Client: The target is YjhB, a NUDIX-family ADP-ribose pyrophosphatase from Micrococcales, and its site features a histidine on a loop beside an open strand edge. The target sequence is: MTHAPDHPRLSGYAVVVHDGAVLLSGLTGDERWTLPGGGVDFGEHPADAAVREAREETGLEIALGDLLGIDSLVVVAGETGEQQHAVRVLYTATVVAGELAAEADGSTDRVAWHRLDGLDRLPLVELVRTALSLAGHDVPADREGVVDAG

The starting minibinder, our first template, is: DEDFDEDDVYYKSYYINKNGELLERSSDDKEPKKLDAFDFVLNVIEAFALLSPGYFTKREDLKKFFGGAFSEEQLDELAAELKAFLAAQ

Backbone model:
């Protein structure tokens, strides 16, 4: 199916913090780490997508807590003027079962607990810093700058 | 009409801070704006309904999506307000 670009891209993500560490998935072919999560399938709730994607990427079953927020981003490509719309739903979550296992063939290929107090030395997708800040955790800015730009 | 510049980036974030306040942060605003519960829910639903318009037809969907952000009484009120708003469209 190739006729998907006429609508926003909706994704669900989970912030799992335990004993001062956050659960992250490593992007395939990239040094950066991101939150467990991903695209919402047709007819699927964003909450269910977050749980499903976390299972796929981390091997863990999670229970969602409260909604942290929804990030709606429209980027206008500087060269073409075309708009790209992403809607990202963020939840807190806790682990309820399973054992860490990276997915064999997917958009992520690593999974680990990373200490919150060491995140300034870890290459992160910016979503991670945003979500942890919303969850009440201090995460120093890396080279992307602090997101009080808003 | 205003043209969008090629460098413009629009964003809006709807989030709940640790004090339980419902906030909107926007690329157009210097400071976050506090929203009441219905405005918060409506803005979230509008972004979501464009993608999946049937997801918020029942109170259970609001409870599942918004979880502990709202009390049962607030969920009842929001569901009623949302139903009235959607019927007026």
């Amino acid at each position: 199916m190739t006729h998907a670009p006429d609508h926003p891209r909706l994704s669900g993500y989970a912030v799992v913090v335990h004993d001062g560490a956050v659960l992250l998935s490593g992007l395939t072919g990239d040094e950066r780490w991101t939150l467990p999560g991903g695209g919402v399938d047709f007819g699927e709730h964003p909450a269910d997508a977050a749980v499903r994607e976390a299972r796929e990427e981390t091997g863990l079953e999670i229970a969602l807590g409260d909604l942290l927020g929804i990030d709606s981003l429209v980027v206008v490509a500087g060269e073409t003027g075309e708009q790209q719309h992403a809607v990202r739903v963020l939840y807190t979550a806790t682990v309820v079962a399973g054992e860490l296992a990276a997915e064999a063939d997917g958009s992520t290929d690593r999974v680990a607990w990373h200490r919150l107090d060491g995140l300034d030395r870890l290459p992160l997708v910016e979503l991670v810093r945003t979500a942890l800040s919303l969850a009440g955790h201090d995460v120093p800015a890396d080279r992307e700058g602090v997101v009080d730009a808003g | 009409d205003e043209d969008f510049d090629e460098d413009d980036v629009y964003y809006k974030s709807y989030y709940i801070n640790k004090n339980g306040e419902l906030l909107e942060r926007s690329s157009d605003d210097k400071e976050p704006k506090k929203l009441d519960a219905f405005d918060f829910v409506l803005n979230v639903i509008e972004a979501f309904a464009l993608l999946s318009p049937g997801y918020f037809t029942k109170r259970e969907d609001l409870k599942k999506f918004f979880g502990g952000a709202f009390s049962e009484e607030q969920l009842d009120e929001l569901a009623a307000e949302l139903k009235a708003f959607l019927a007026a469209q």

Consultant: That is the target's His45. The binder sets helices and loops around it and pairs its first strand with the target's. Nothing here is measured: all structures and outcomes are computed predictions. Mutations are always in the binder, and each trial is compared with the template, the best design so far.

Client: Arg25 grazes the target's tail, while Phe65 packs against target His45, Pro46, Ile70 and Val89 and bonds through its backbone to Tyr91. Will binding be less tight with lysine in place of Arg25 and leucine in place of Phe65?

Consultant: No, about equally tight, as predicted, so the template stays. The pose shifts and Leu65 keeps only His45, suggesting the ring is dispensable.

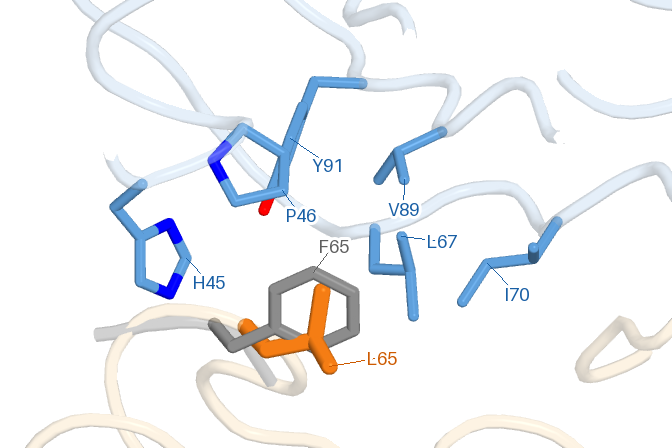
Leucine in place of Phe65 near target His45, Pro46 and Ile70, with the old side chain gray, the new orange and the target blue. Dashes in these pictures mark polar contacts in a single prediction; the text follows the consensus of the predictions, so the two can differ.

Client: Tyr14 pairs its backbone with target Ile70, and Lys30 brushes the tail. What's the verdict on proline in place of Tyr14 and tyrosine in place of Lys30?

Consultant: Unfavourable, with far weaker predicted binding and no reliable pose. Proline lacks an amide hydrogen, so it probably disrupts the strand pairing.

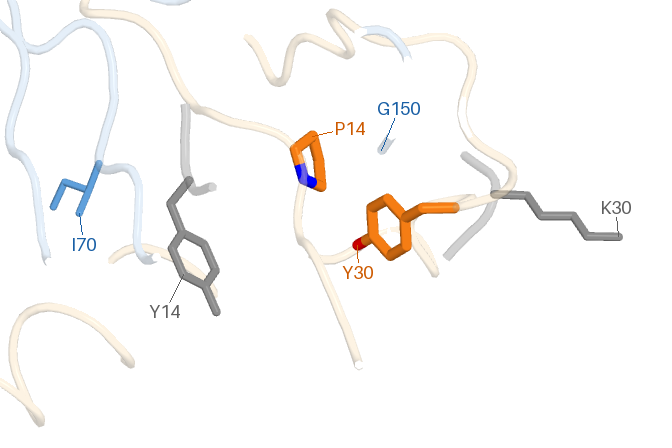
Proline in place of Tyr14 and tyrosine in place of Lys30, laid onto the earlier pose by target Ile70 and Gly150.

Client: Glu6 and Asp7, in the opening loop, make no steady contact. What do valine in place of Glu6 and glutamate in place of Asp7 do?

Consultant: Nothing notable; modelled binding holds steady, and we keep the template. The pose moves, but neither newcomer engages the target.

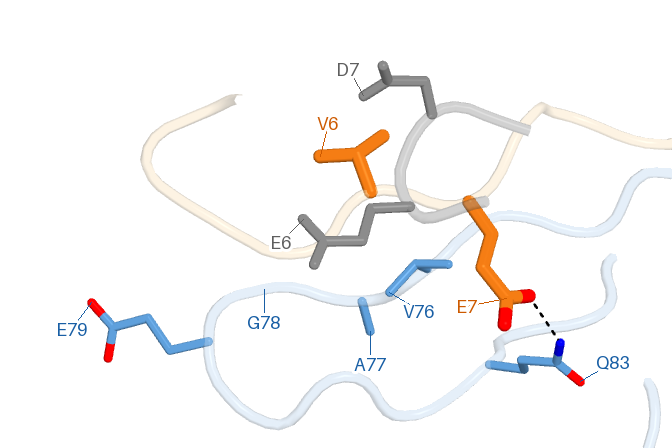
Valine in place of Glu6 and glutamate in place of Asp7, near target Val76 and Glu79.

Client: Asp1 and Asp8 also lack lasting contacts. Is a variant with serine in place of Asp1 and valine in place of Asp8 predicted to bind more strongly?

Consultant: Yes, it appears stronger and becomes the template. Ser1 hydrogen-bonds to target Tyr13, Val8 packs on target Val75, and binder residues 7 and 9 pair with target Val76 and Val74. The longer strand pairing plausibly helps.

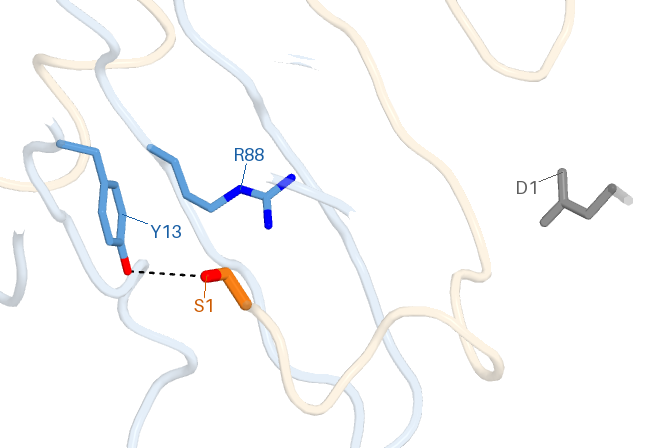
Serine in place of Asp1 near target Tyr13 and Arg88, with the old binder laid onto the new pose.

Client: Tyr15, Ile16, Phe48 and Phe66 meet target Leu134, Leu68, the Leu10 and Pro46 pair, and Leu67, respectively. Can tryptophan in place of Tyr15, valine in place of Ile16, tyrosine in place of Phe48 and valine in place of Phe66 be regarded as beneficial?

Consultant: No, they are computed to be detrimental. Most contacts survive, but Val66 hardly reaches target Leu67. Lost packing there, or Tyr48's hydroxyl in nonpolar surroundings, could be responsible.

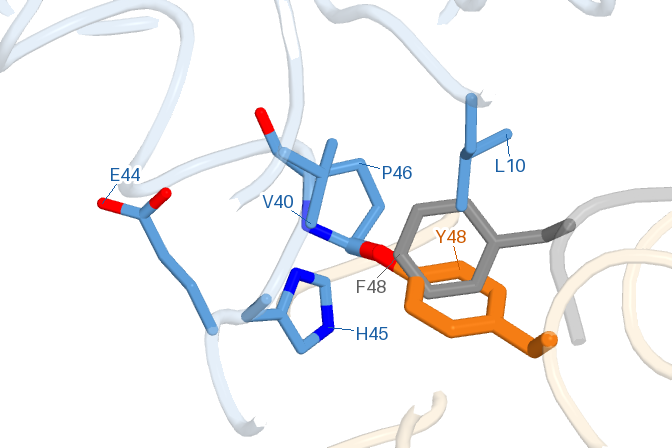
Tyrosine in place of Phe48 near target Leu10 and Pro46, with the old binder laid onto the new pose.

Client: Leu50 in the first helix and Gly67 in a loop touch nothing consistently. Will binding be less tight with isoleucine in place of each?

Consultant: No, tighter in the prediction, and both enter the template. Ile50 meets target Leu10, while Ile67 covers target Leu64, Gly65, Asp66 and Tyr91 and pairs backbones with target Leu67. Binder Phe48 trades target Pro46 for Val87 and Val89. Burying more nonpolar surface is the likely gain.

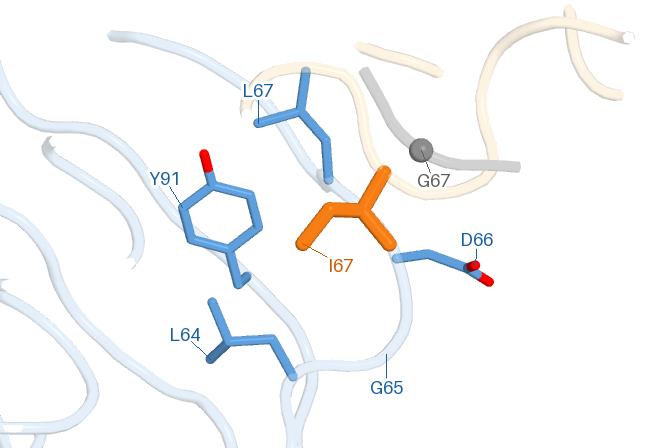
Isoleucine in place of Gly67, beside target Leu64, Leu67 and Tyr91.

Client: Glu2 skims target Tyr13, and Phe65 still lies against target His45 and its nonpolar neighbours. What's the verdict on isoleucine in place of both?

Consultant: Favourable: predicted binding improves, giving a new template. Ile2 has no steady partner, and Ile65 keeps only target His45 and the Tyr91 bond. Binder Phe48 regains target Pro46, so a compact residue may let the helices settle, though neither mutation is isolated.

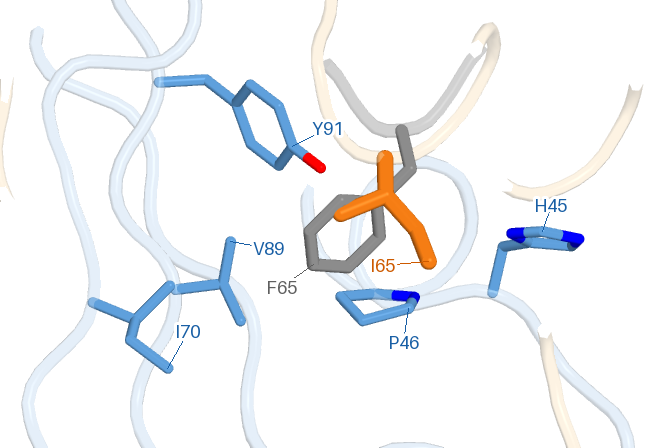
Isoleucine in place of Phe65, near target His45, Pro46 and Tyr91.

Client: Lys18 rests on target Gly136, and Leu51 on target Leu10. What do proline in place of Lys18 and alanine in place of Leu51 do?

Consultant: They weaken modelled binding. Pro18 loses its contact. Ala51 touches target Pro8, Leu10 and Val87, but a methyl group probably fills that space poorly.

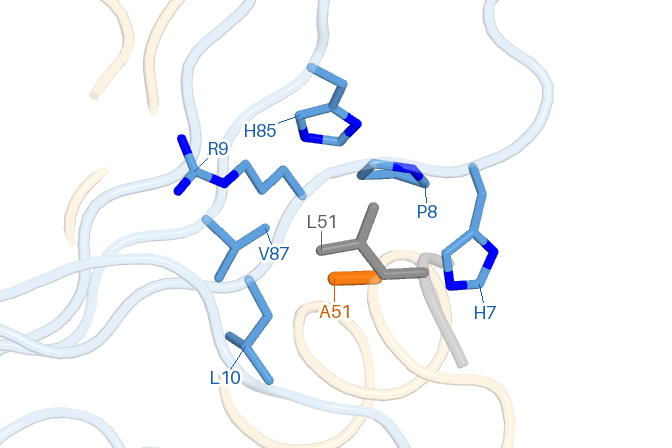
Alanine in place of Leu51, near target Pro8, Leu10 and Val87.

Client: Tyr15 packs on target Leu134; Lys64 lies against target His45 and forms a salt bridge with Asp48. Is a variant with leucine in place of Tyr15 and methionine in place of Lys64 predicted to bind more strongly?

Consultant: No, it appears far weaker. Both keep their packing, but uncharged methionine cannot form the salt bridge, the likeliest cost.

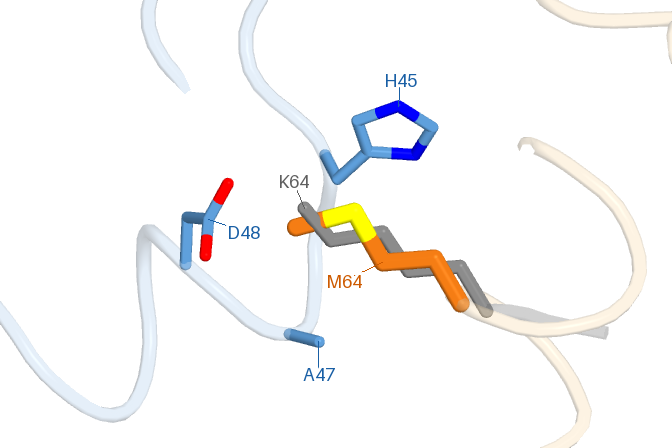
Methionine in place of Lys64, near target His45 and Asp48.

Client: In a binder loop, Tyr55 covers target Phe42 and Gly43, and Phe56 covers target His45 and Pro46. Can histidine in place of Tyr55 and leucine in place of Phe56 be regarded as beneficial?

Consultant: No, they are predicted to be highly detrimental. His55 disengages and Leu56 only grazes target His45. This target loop seems to suit broad aromatic faces.

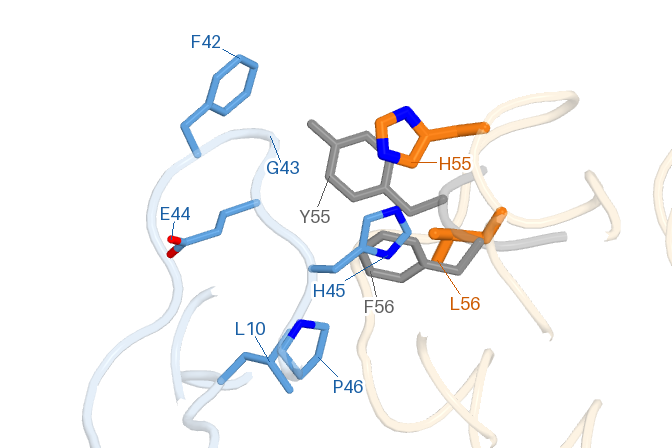
Histidine in place of Tyr55 and leucine in place of Phe56, by target Phe42, Gly43 and His45.

Client: Asp7 and Lys12 pair with the target strand, Tyr11 touches target Asp71 and Leu73, and Asp61 hydrogen-bonds to target His45. Will binding be less tight with arginine in place of both Asp7 and Lys12, glutamine in place of Tyr11 and proline in place of Asp61?

Consultant: Yes, the prediction is less tight. The pairing holds and Gln11 still bonds to target Asp71, but Pro61 abandons His45, which may explain it.

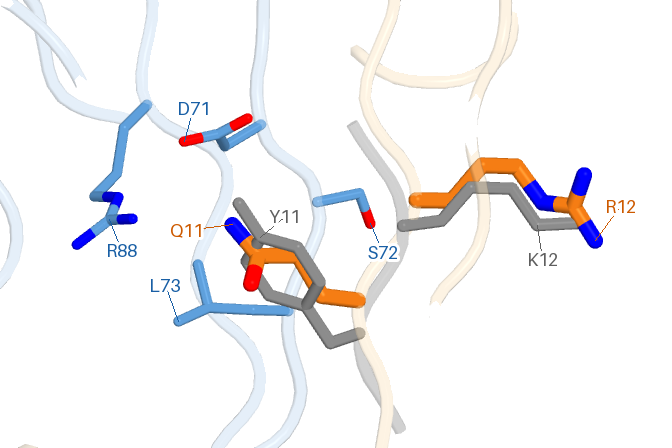
Glutamine in place of Tyr11 and arginine in place of Lys12, by target Asp71, Ser72 and Leu73.

Client: Phe4 packs on target Leu73, Val75 and Ala86, Asp7 and Val8 flank the target strand, and Ile65 touches target His45. What's the verdict on asparagine in place of Phe4, tyrosine in place of Asp7, isoleucine in place of Val8 and methionine in place of Ile65?

Consultant: Unfavourable, with much weaker computed binding. Tyr7 keeps the pairing, Ile8 remains peripheral and Met65 adds target Val89. Polar Asn4 leaves its hydrophobic patch, making it the leading suspect.

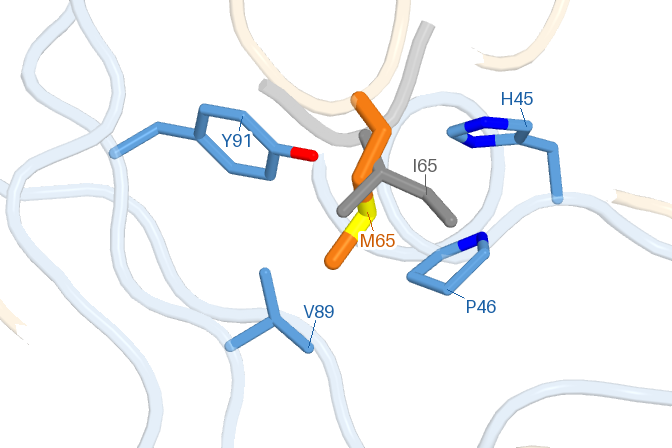
Methionine in place of Ile65, near target His45, Val89 and Tyr91.

Client: Asp5 has no regular partner, and Ile67 packs on target Leu64 and Tyr91. What do asparagine in place of Asp5 and lysine in place of Ile67 do?

Consultant: They sharply weaken predicted binding. Asn5 gains a hydrogen bond to target Arg143, but Lys67, though still backbone-paired, loses target Tyr91. A charge probably suits that patch badly.

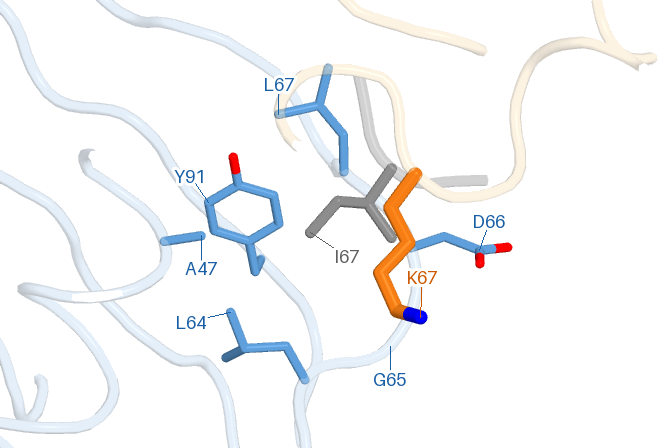
Lysine in place of Ile67, near target Leu64, Gly65 and Tyr91.

Client: Phe66 rests on target Leu67, next to binder Ile67 on its patch. Is a variant with aspartate in place of Phe66 and threonine in place of Ile67 predicted to bind more strongly?

Consultant: No, it appears far weaker, with no dependable pose. Making both residues polar presumably removes a hydrophobic anchor.

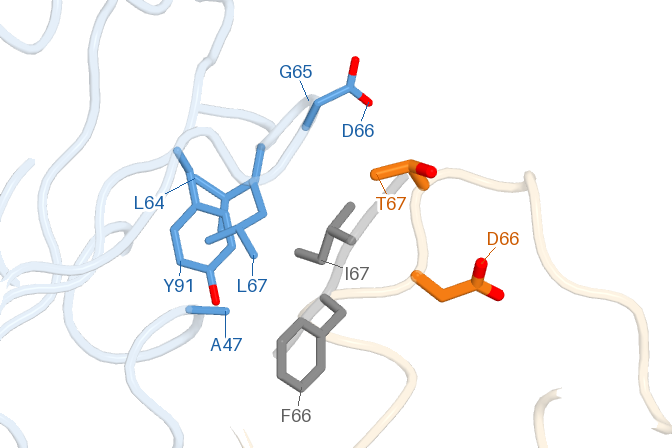
Aspartate in place of Phe66 and threonine in place of Ile67, laid onto the earlier pose by target Leu64, Leu67 and Tyr91.

Client: Ser1 is now free, Ile16 pairs with target Leu68, Ala47 brushes target Val87, and Tyr55 covers target Phe42 and Gly43. Can threonine in place of Ser1, asparagine in place of Ile16, valine in place of Ala47 and methionine in place of Tyr55 be regarded as beneficial?

Consultant: No, they are modelled as detrimental. Thr1 stays free, Asn16 bonds to target Leu67, and Val47 takes over target Val87 from binder Phe48. Met55 disengages, again suggesting that the tyrosine matters.

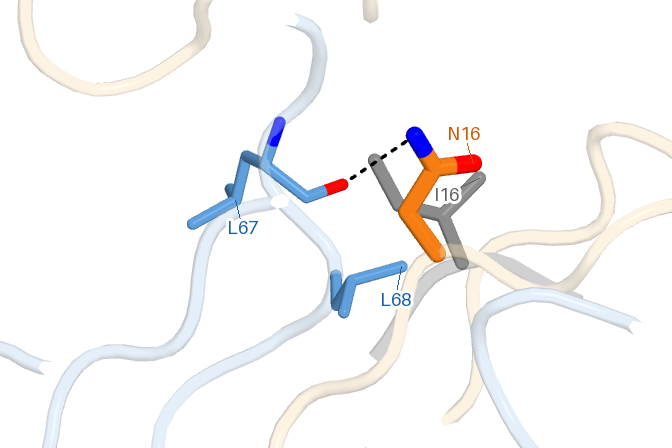
Asparagine in place of Ile16, beside target Leu67 and Leu68.

Client: Ile2 holds no contact, and Ile65 meets target His45 and Tyr91. Will binding be less tight with tyrosine in place of Ile2 and tryptophan in place of Ile65?

Consultant: Yes, far less tight, by prediction. Tyr2 reaches target Gln84 and Trp65 engages target His45 and Pro46, but binder Phe48, Tyr55 and Phe56 all lose contacts on that loop. The bulky indole may crowd them out.

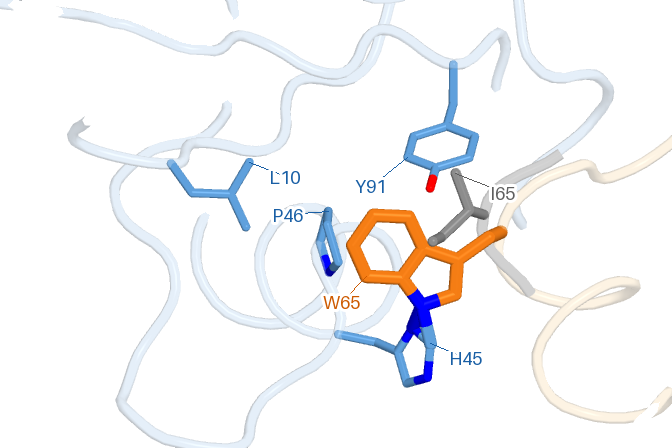
Tryptophan in place of Ile65, near target His45, Pro46 and Tyr91.

Client: Asp7, Lys12 and Ile16 pair with target Val76, Ser72 and Leu68, while Asn43 touches nothing steadily. What's the verdict on asparagine in place of Asp7, arginine in place of Lys12, proline in place of Ile16 and glycine in place of Asn43?

Consultant: Favourable: computed binding improves, and all four join the template. Asn7 and Arg12 keep their pairing, Pro16 loses its own, and Gly43 stays clear. Binder Ser13 and Lys64 gain bonds to target Asp71 and Tyr91, but the contacts don't reveal which mutation helps.

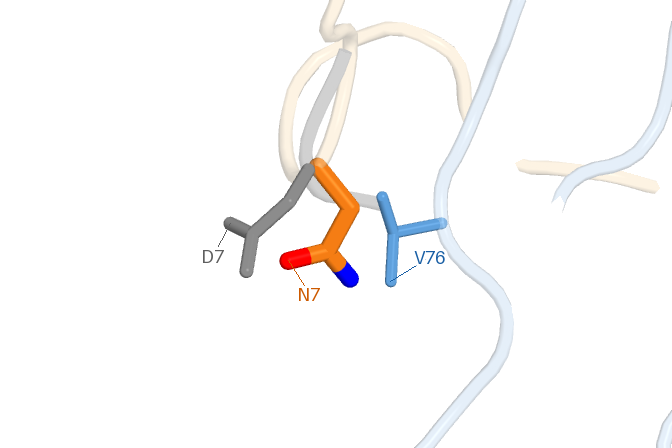
Asparagine in place of Asp7, beside target Val76.

Client: Ser52, in a loop, lacks a steady contact, and Asp61 hydrogen-bonds to target His45. What do proline in place of Ser52 and asparagine in place of Asp61 do?

Consultant: They greatly weaken predicted binding. Pro52 finds no partner and Asn61 loses the bond. The histidine may prefer a carboxylate, although proline could also distort the loop.

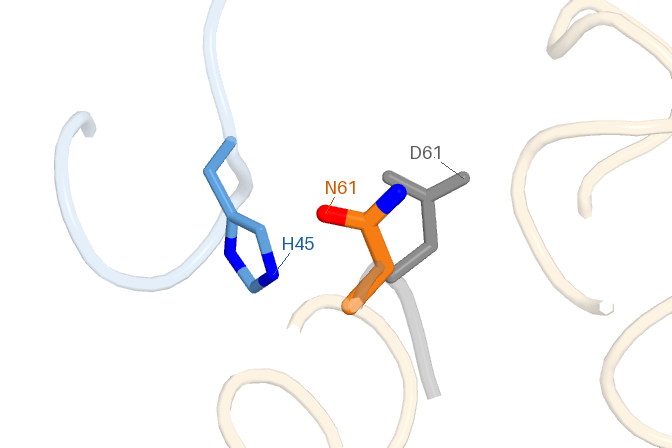
Asparagine in place of Asp61, beside target His45.

Client: Which design comes out best?

Consultant: The template that gained Asn7, Arg12, Pro16 and Gly43. It has a confident modelled interface and is predicted to bind far better than the start: SIDFDENVVYYRSYYPNKNGELLERSSDDKEPKKLDAFDFVLGVIEAFAILSPGYFTKREDLKKIFIGAFSEEQLDELAAELKAFLAAQ

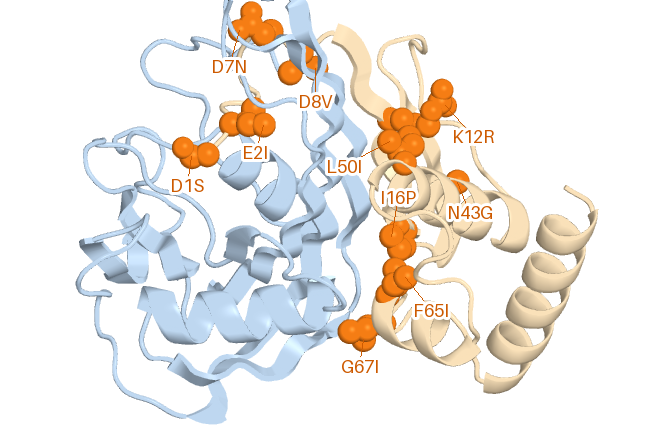
The final complex, target pale blue and binder pale orange, with side chains changed from the start as orange spheres.

Client: What does this target want from a binder?

Consultant: The predictions favor a strand, binder residues 7 to 14, paired along target Ile70 to Val76, with Phe4 and Val8 covering nonpolar side chains alongside. Around target His45 they favor aromatics at binder 55 and 56, aspartate at 61, lysine at 64 to reach target Asp48, and compact isoleucine at 65. Binder Phe48 and Leu51 cover target Leu10 and Val87, and hydrophobic residues at 66 and 67 suit the region around target Leu64 and Tyr91.

They disfavor proline within the paired stretch, polar residues at binder 4, 66 or 67, tryptophan at 65, and removing the charge at 61 or 64. Because every trial combines mutations, each single-position preference remains an inference.